A glutamate in a loop of the target, a phage head-tail adaptor from Eubacteriales, stood out at the binding site because both chains of the starting antibody Fv reached it. All structures and binding effects described here were computed, and none was measured.

Target sequence: MSINSNMKSLILQEYRDIITPSMARKKEWVDLENPILIAIYETDSRVNTNNVRYNESSHIGLTFSKDISAKNRLRDGNMIYNIIGVNPQGRLSQVFLKVIENVK

Starting Fv: VH: QVQLVQSGAEVKKPGASVKVSCKAFGYTFTRSAIHWVRQAPGQGLEWVGWIEPYGGKTNYAQKFQGRVTMTRDTSISTAYMELSRLRSDDTAVYYCARRDDNTAFPAIWGQGTMVTVSS VL: DIQMTQSPSSVSASVGDRVTIACRASESINMNLNWYQQRPGKAPQLLIYAASKLQSGVPSRFSGSGSGTDFTLTINSLQPEDFATYYCQQKNSKSSTFGGGTKLEIK

In silico complex, binder last:
Amino acid sequence: MSINSNMKSLILQEYRDIITPSMARKKEWVDLENPILIAIYETDSRVNTNNVRYNESSHIGLTFSKDISAKNRLRDGNMIYNIIGVNPQGRLSQVFLKVIENVK
Amino acid sequence: QVQLVQSGAEVKKPGASVKVSCKAFGYTFTRSAIHWVRQAPGQGLEWVGWIEPYGGKTNYAQKFQGRVTMTRDTSISTAYMELSRLRSDDTAVYYCARRDDNTAFPAIWGQGTMVTVSS
Amino acid sequence: DIQMTQSPSSVSASVGDRVTIACRASESINMNLNWYQQRPGKAPQLLIYAASKLQSGVPSRFSGSGSGTDFTLTINSLQPEDFATYYCQQKNSKSSTFGGGTKLEIK
Repeated sequence: MSINSNMKSLILQEYRDIITPSMARKKEWVDLENPILIAIYETDSRVNTNNVRYNESSHIGLTFSKDISAKNRLRDGNMIYNIIGVNPQGRLSQVFLKVIENVK
Repeated sequence: QVQLVQSGAEVKKPGASVKVSCKAFGYTFTRSAIHWVRQAPGQGLEWVGWIEPYGGKTNYAQKFQGRVTMTRDTSISTAYMELSRLRSDDTAVYYCARRDDNTAFPAIWGQGTMVTVSS
Repeated sequence: DIQMTQSPSSVSASVGDRVTIACRASESINMNLNWYQQRPGKAPQLLIYAASKLQSGVPSRFSGSGSGTDFTLTINSLQPEDFATYYCQQKNSKSSTFGGGTKLEIK
């Protein structure tokens, strides 16, 4: 099964200043309109490698997107993936992910 | 259960403005953008722009820059598209649409609003 | 701006036929391509997203393929309800563009 056939359409979020109805400013995670096509694979937590990002990741994502960074996070329904880091070199960006299961 | 319900048909003269509404039911209005797409009689689909309801951010097709304004009222879950300086080639059905939660692509469409511009 | 060229502009076919519809982007859009069906007097309905993924409730006789600049919608074994107009759409973070449409008519 190819990486393209394993890609899912997930919501990309960014942390953004917003103006509340009371005219206060606060920061919230907002859904970006354009989704990200990304293939996500679990890491093997029993393996300690020379790559610190890999060792801290619960998952690795592969995507054609070059517009994703550690300032973003991913939403898959109620699942949230924090982005530890992104290696943008090559045809596919490698995205280091840490899952957070509960979402507001 | 998720619905977008649009305002009724409008007849306008050239030079006037029109404001079309799109009311959302059955979902959190602020979660995703509302797109506006139009279709002249017998013609194809043409994207006008979108508005992000949470922050009010907009993006307009270059063709409509300067003539279109998209707004929303989150208290009544309603998005608006206003098109000014109307001309006869603005005659079209205007649709609002939003993405579905799983695919994040426009999959839920309003019923359309016919806008007729005639002298 | 990204231009979407759709071909053919119309096609006549019979129930049971296999039809292919092509869509070409003026620059690479990776897999960011959707296909819509529109019946007369109705709003468009999403068939395919991400070039090849079926929207919920869409019959399996519809399939999409392609990436980059060249994309195809295939309808296997046409049914009477499939006679409609079909549009491709690209969508990026700033804008969207539709193809010119392909009218599928009963022969």

Residues are numbered sequentially along each chain, not by an antibody scheme. That glutamate, target Glu33, met heavy-chain Ala33 and His35 and light-chain Lys91. Each step applied one or more swaps to the current lead, the best design up to that point, and was compared with it.

## Step 1: light-chain Asn32Tyr

Light-chain Asn32 in CDR-L1 only grazed target Leu37. The Asn32Tyr variant's predicted interaction gained strength over the starting design, making it the current lead. Tyrosine rested against Leu37 and hydrogen-bonded to its backbone, suggesting that the larger side chain filled space asparagine had left open.

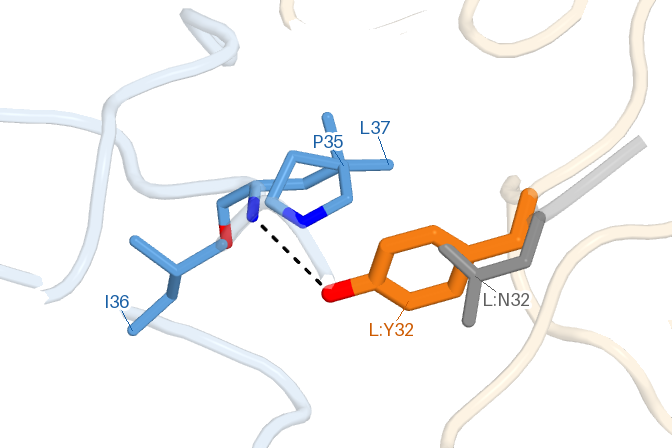
Light-chain Asn32Tyr beside target Pro35, Ile36 and Leu37, with the old side chain gray, the new one orange and target residues blue. In every panel, a dashed line is a polar contact in that particular model; only those that persist from model to model count as bonds in the text.

## Step 2: heavy-chain Arg99Glu

Heavy-chain Arg99 in CDR-H3 formed salt bridges with target Asp31 and Glu33 and a hydrogen bond to the backbone of target Leu32. With Arg99Glu, predicted target binding was greatly diminished. No reliable complex emerged, but the reversed charge would probably repel this acidic patch.

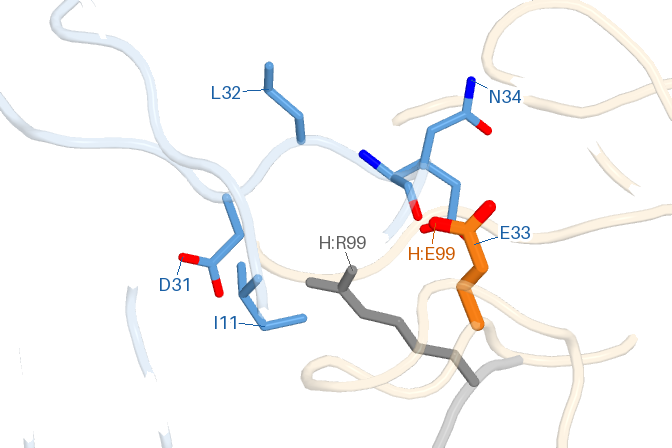
Heavy-chain Arg99Glu, overlaid on the lead's pose, near target Asp31, Leu32 and Glu33.

## Step 3: heavy-chain Arg99Ile

The same arginine, partner to target Asp31 and Glu33, became isoleucine. Modelled binding after this swap was much weaker, and the Fv could not be placed with confidence. Since isoleucine is neutral, losing arginine's polar bonds seemed costly even without added repulsion.

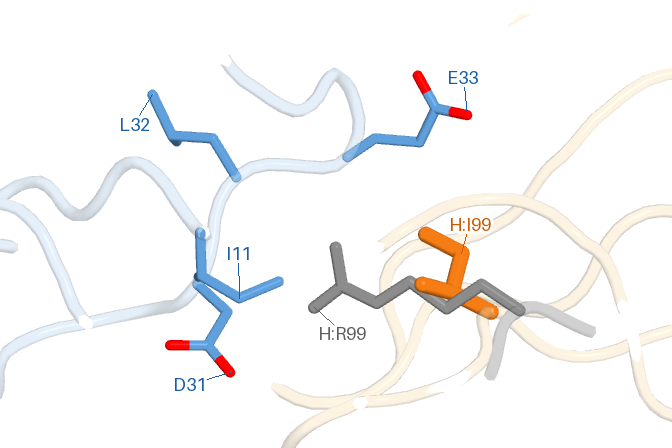
Heavy-chain Arg99Ile near target Ile11, Asp31, Leu32 and Glu33.

## Step 4: light-chain Tyr32His

Light-chain Tyr32 lay against target Leu37 and bonded to its backbone. Introducing histidine sharply lowered predicted affinity and left the binding geometry uncertain. Its smaller, more polar ring may have been a poor partner for leucine.

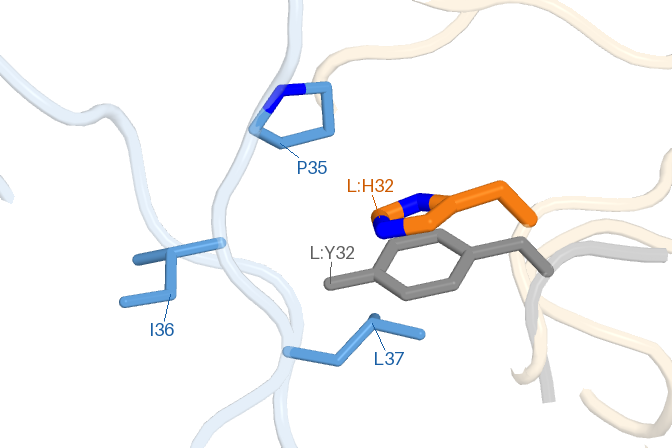
Light-chain Tyr32His beside target Pro35, Ile36 and Leu37.

## Step 5: heavy-chain Ser32Tyr and Arg99Gln, light-chain Asn92Gln

Heavy-chain Ser32 in CDR-H1 brushed target Glu33, light-chain Asn92 in CDR-L3 brushed target Asn34, and heavy-chain Arg99 engaged the acidic patch. The combined variant's computed interaction lost much of its strength against the current lead. There was no dependable pose. Removing arginine was a plausible cause, although the swaps' effects could not be separated.

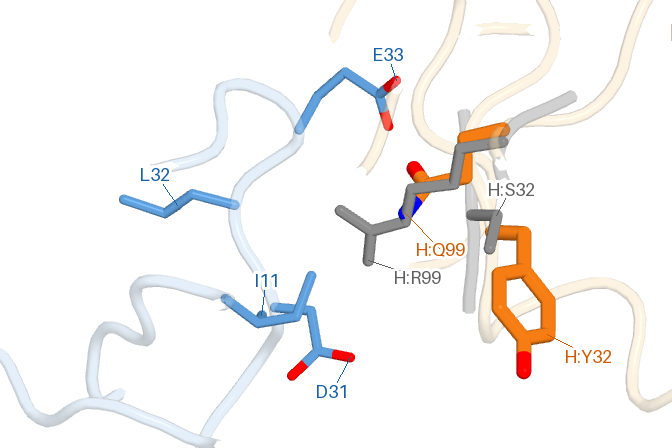
Heavy-chain Arg99Gln and Ser32Tyr, overlaid on the lead's pose, near target Asp31, Leu32 and Glu33.

## Step 6: heavy-chain Asn102Gln

Heavy-chain Asn102 in CDR-H3 scarcely reached target Ser9. With Asn102Gln, predicted target binding was roughly preserved, and the lead stayed unchanged. Glutamine made the same marginal contact, so its extra length apparently offered little.

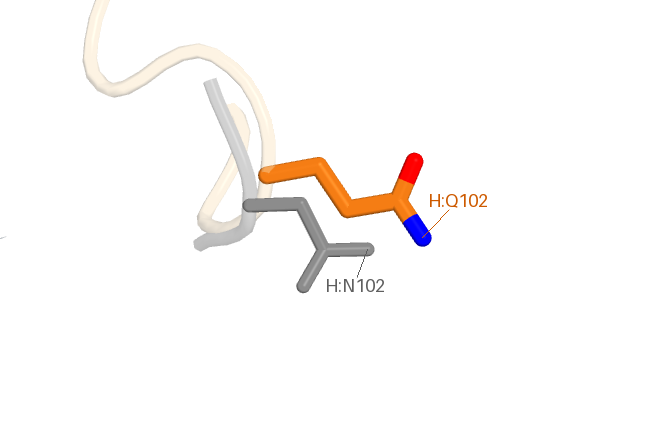
Heavy-chain Asn102Gln, with no target residue near enough to draw.

## Step 7: light-chain Tyr32Arg

Arginine replaced light-chain Tyr32, the ring lying against target Leu37. Predicted binding after the swap was far weaker. No trustworthy arrangement of the complex resulted, but a charged group probably suited this hydrophobic spot poorly.

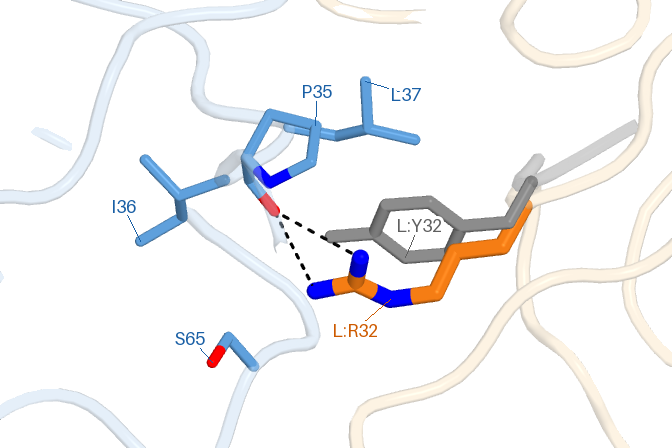
Light-chain Tyr32Arg near target Pro35, Ile36, Leu37 and Ser65.

## Step 8: heavy-chain Glu52Trp

Heavy-chain Glu52 in CDR-H2 formed a salt bridge with target Arg16. Introducing tryptophan lowered the computed affinity. The indole lay against target Asp31, Leu32 and Glu33, but covering a largely acidic stretch apparently did not repay the lost charge pair.

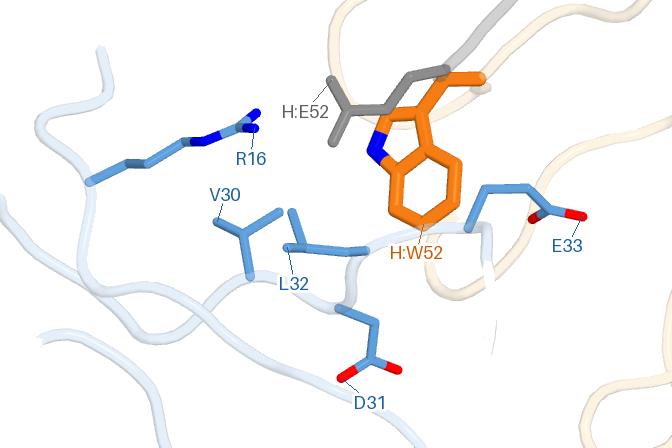
Heavy-chain Glu52Trp near target Arg16, Asp31, Leu32 and Glu33.

## Step 9: light-chain Tyr32Ser

Light-chain Tyr32, with its packing and hydrogen bond at target Leu37, became serine. This variant's modelled interaction lost strength against the current lead. Serine kept a hydroxyl but hardly reached Leu37, suggesting that it was too short.

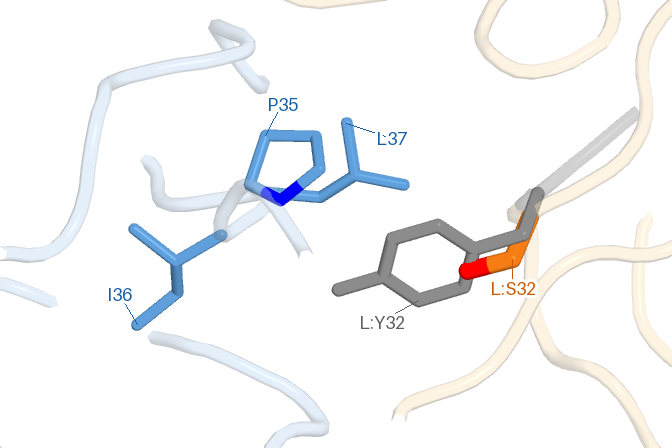
Light-chain Tyr32Ser beside target Pro35, Ile36 and Leu37.

## Step 10: heavy-chain Arg31Glu

In the current lead, heavy-chain Arg31 of CDR-H1 only skimmed target Asp31. With Arg31Glu, predicted target binding was about the same, and the swap was not kept. Glutamate was equally peripheral, which may explain why reversing the charge mattered so little.

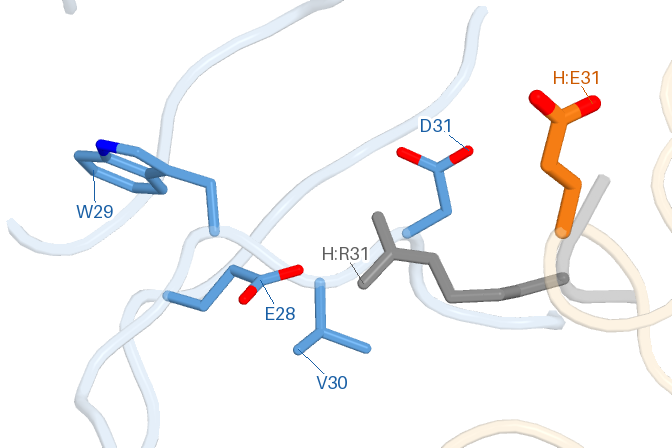
Heavy-chain Arg31Glu near target Glu28, Trp29, Val30 and Asp31.

## Step 11: heavy-chain Ala104Asn

Heavy-chain Ala104 in CDR-H3 sat against target Pro35. Computed binding after Ala104Asn was stronger, and the swap joined light-chain Asn32Tyr in the current lead. Asparagine retained the Pro35 contact, reached target Ile11 and hydrogen-bonded to the backbone of target Ser9. Its amide appeared well placed to engage this strand, as alanine's methyl could not.

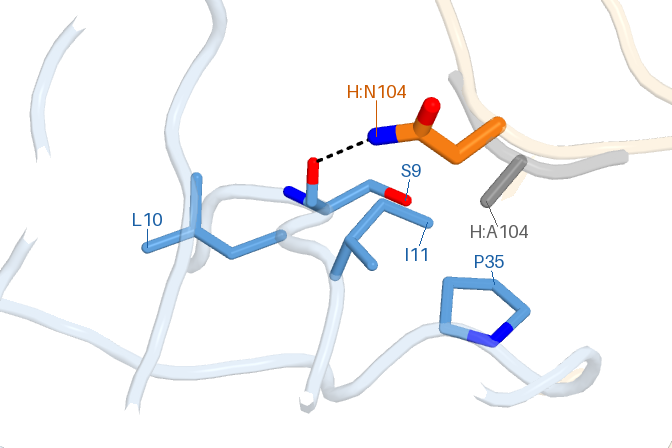
Heavy-chain Ala104Asn beside target Ser9, Leu10, Ile11 and Pro35.

## Step 12: heavy-chain Phe105Tyr, light-chain Asn30Tyr and Met31Tyr

Heavy-chain Phe105 in CDR-H3 contacted target Ser9, Pro35 and Leu37. In CDR-L1, light-chain Asn30 met target Phe64, while light-chain Met31 met target Asn4, Met7 and Phe64. Introducing tyrosine at all three positions greatly lowered predicted affinity.

Heavy-chain Tyr105 merely grazed Ser9. Both new light-chain tyrosines touched Phe64, but Tyr31 lost Met7, and heavy-chain hydrogen bonds to target Glu28 and Glu33 were lost. The added bulk may have shifted the interface, though no single swap could be blamed.

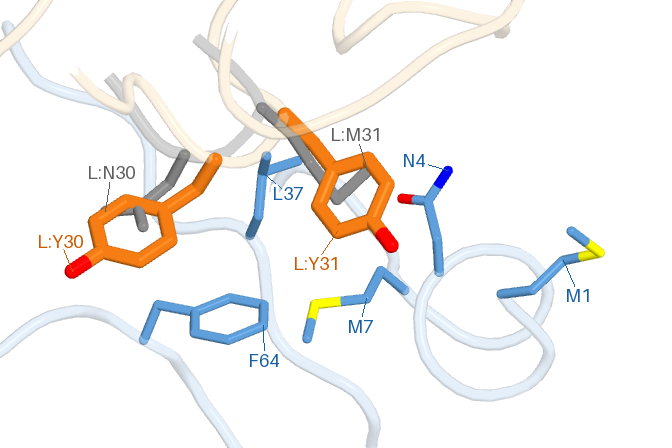
Light-chain Met31Tyr and Asn30Tyr near target Asn4, Met7 and Phe64.

## Step 13: light-chain Met31Leu

Light-chain Met31, nestled among target Asn4, Met7 and Phe64, became leucine. The predicted interaction roughly kept the strength of the current lead, which stayed in place. Leucine touched the same residues, as might be expected of a similarly sized nonpolar side chain.

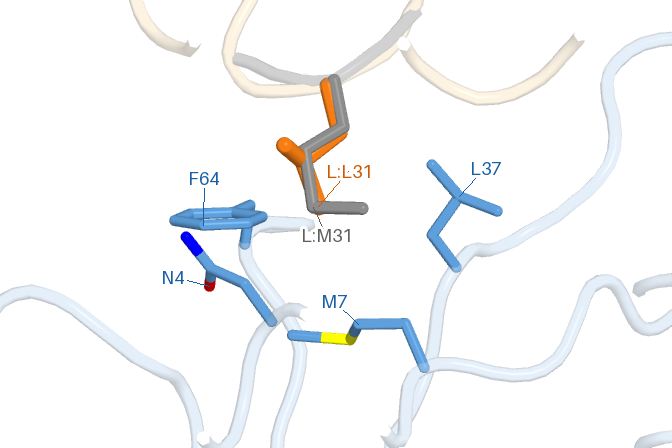
Light-chain Met31Leu near target Asn4, Met7, Leu37 and Phe64.

## Step 14: heavy-chain Phe105Tyr

Heavy-chain Phe105, seated against target Ser9, Pro35 and Leu37, was now changed alone. With Phe105Tyr, modelled target binding was diminished. Tyrosine lost Pro35 and only skimmed the others, suggesting that its hydroxyl fitted this mostly nonpolar surface poorly. The loss was smaller than in step 12, so it probably explained only part of that result.

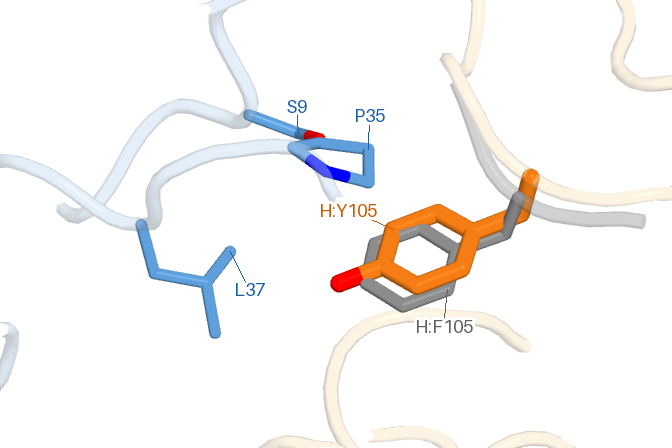
Heavy-chain Phe105Tyr beside target Ser9, Pro35 and Leu37.

## Step 15: light-chain Tyr32Met

Light-chain Tyr32 now hydrogen-bonded to the backbone of target Pro35 and Leu37 while resting on the leucine. Predicted binding after Tyr32Met was about the same, and tyrosine was retained. Methionine kept the packing without the hydrogen bonds. Taken with asparagine, histidine, arginine and serine, this suggested that hydrophobic bulk mattered most here.

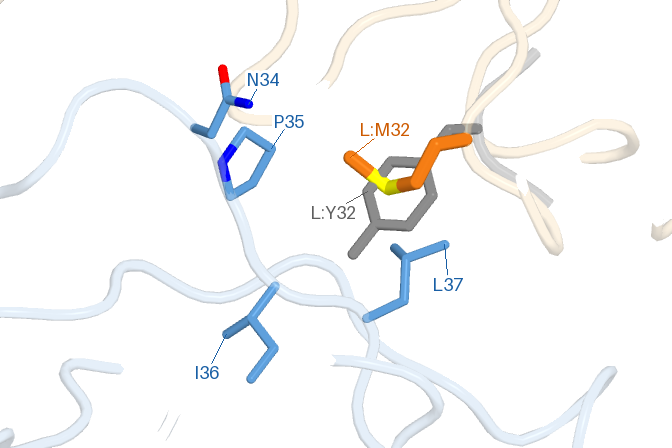
Light-chain Tyr32Met beside target Asn34, Pro35, Ile36 and Leu37.

## Step 16: heavy-chain Ala33Glu, light-chain Lys91Tyr and Asn92Tyr

Heavy-chain Ala33 in CDR-H1 lay against target Glu33 and bonded to it through its own backbone. In CDR-L3, light-chain Lys91 hydrogen-bonded to target Asn34, which light-chain Asn92 brushed. Introducing the three swaps steeply lowered expected affinity and left no reliable pose. Adding an acid and removing a base near target Glu33 may have been unfavorable, but neither change was tested alone.

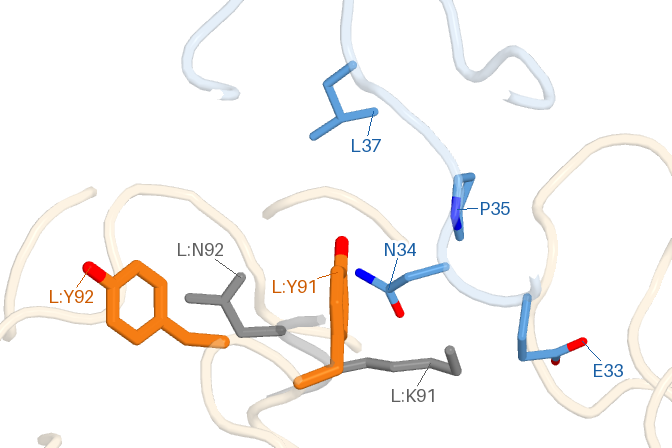
Light-chain Lys91Tyr and Asn92Tyr, overlaid on the lead's pose, near target Glu33, Asn34 and Pro35.

## Step 17: light-chain Lys53His

Light-chain Lys53 in CDR-L2 hydrogen-bonded to the backbone of target Met7. The Lys53His variant's computed interaction lost considerable strength against the current lead. Histidine only brushed target Ser5 and Met7, and heavy-chain hydrogen bonds to target Leu32 and Glu33 were also lost. Lysine's long reach may have helped position the whole Fv.

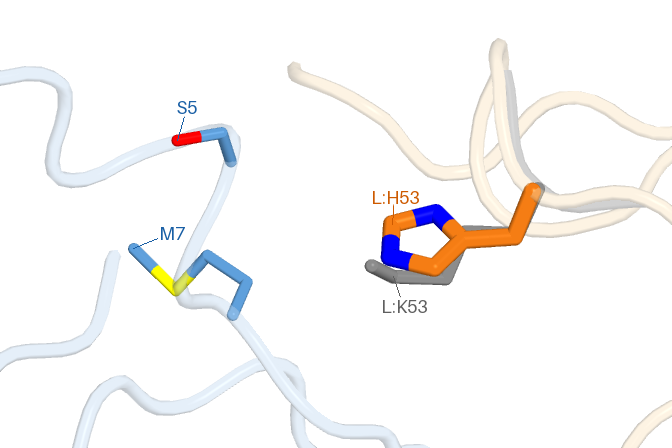
Light-chain Lys53His near target Ser5 and Met7.

## Step 18: light-chain Asn30Tyr, Met31Leu and Asn92Tyr

On the light chain, Asn30 touched target Phe64, Met31 touched target Asn4, Met7 and Phe64, and Asn92 grazed target Asn34. In the triple mutant, predicted target binding was enhanced, and all three swaps were kept.

Light-chain Tyr30 and Leu31 both lay against Phe64, with Leu31 keeping Asn4 but losing Met7. The backbone of light-chain Tyr92 hydrogen-bonded to Asn34. Elsewhere, new packing appeared at target Pro21, Glu33 and Ile36, while some heavy-chain contacts lapsed. Met31Leu alone had been neutral, so the gain probably involved one or both tyrosines, perhaps in concert with leucine.

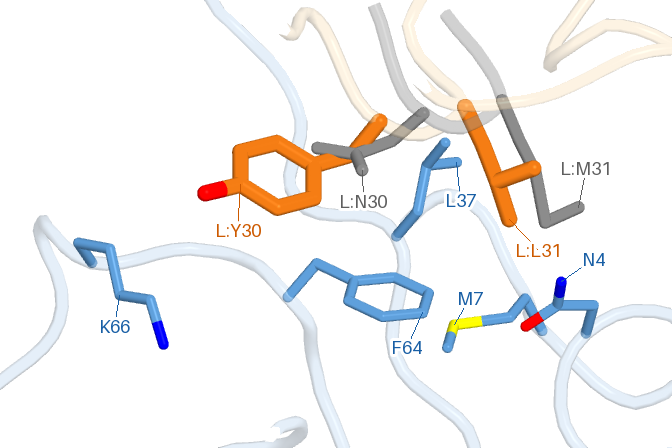
Light-chain Met31Leu and Asn30Tyr near target Asn4, Met7, Phe64 and Lys66.

## Final design and target preferences

The step 18 variant was the best overall, with far stronger predicted binding than the start and a confidently modelled interface. It carried heavy-chain Ala104Asn and light-chain Asn30Tyr, Met31Leu, Asn32Tyr and Asn92Tyr.

Final Fv: VH: QVQLVQSGAEVKKPGASVKVSCKAFGYTFTRSAIHWVRQAPGQGLEWVGWIEPYGGKTNYAQKFQGRVTMTRDTSISTAYMELSRLRSDDTAVYYCARRDDNTNFPAIWGQGTMVTVSS VL: DIQMTQSPSSVSASVGDRVTIACRASESIYLYLNWYQQRPGKAPQLLIYAASKLQSGVPSRFSGSGSGTDFTLTINSLQPEDFATYYCQQKYSKSSTFGGGTKLEIK

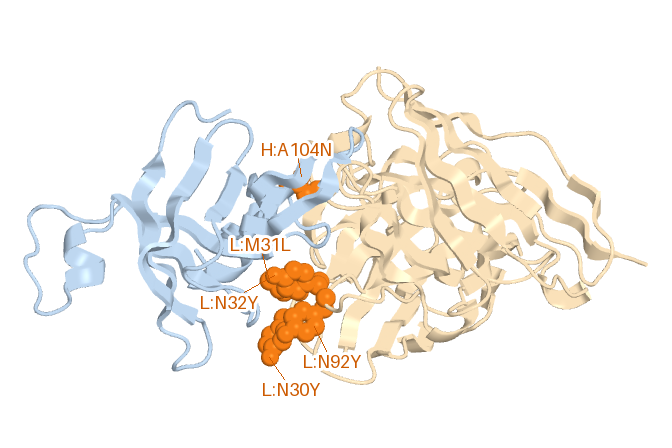
The final complex, with the target pale blue, the binder pale orange and side chains that differ from the start as orange spheres.

The predictions favored complementary charges, with heavy-chain Arg99 facing target Asp31 and Glu33 and heavy-chain Glu52 facing target Arg16. They also favored polar side chains that reached the target's backbone, namely light-chain Lys53 and heavy-chain Asn104.

Around target Pro35 and Leu37, they preferred hydrophobic bulk: phenylalanine at heavy-chain 105 and tyrosine or methionine at light-chain 32. Methionine or leucine served at light-chain 31, while tyrosines at light-chain 30 and 92 were supported only as part of a combination. Heavy-chain 31 and 102 tolerated the swaps tried.

The predictions argued against giving up the salt bridges of heavy-chain Arg99 or Glu52, placing histidine at light-chain 53, adding a hydroxyl to heavy-chain Phe105, or putting a small polar or charged side chain at light-chain 32.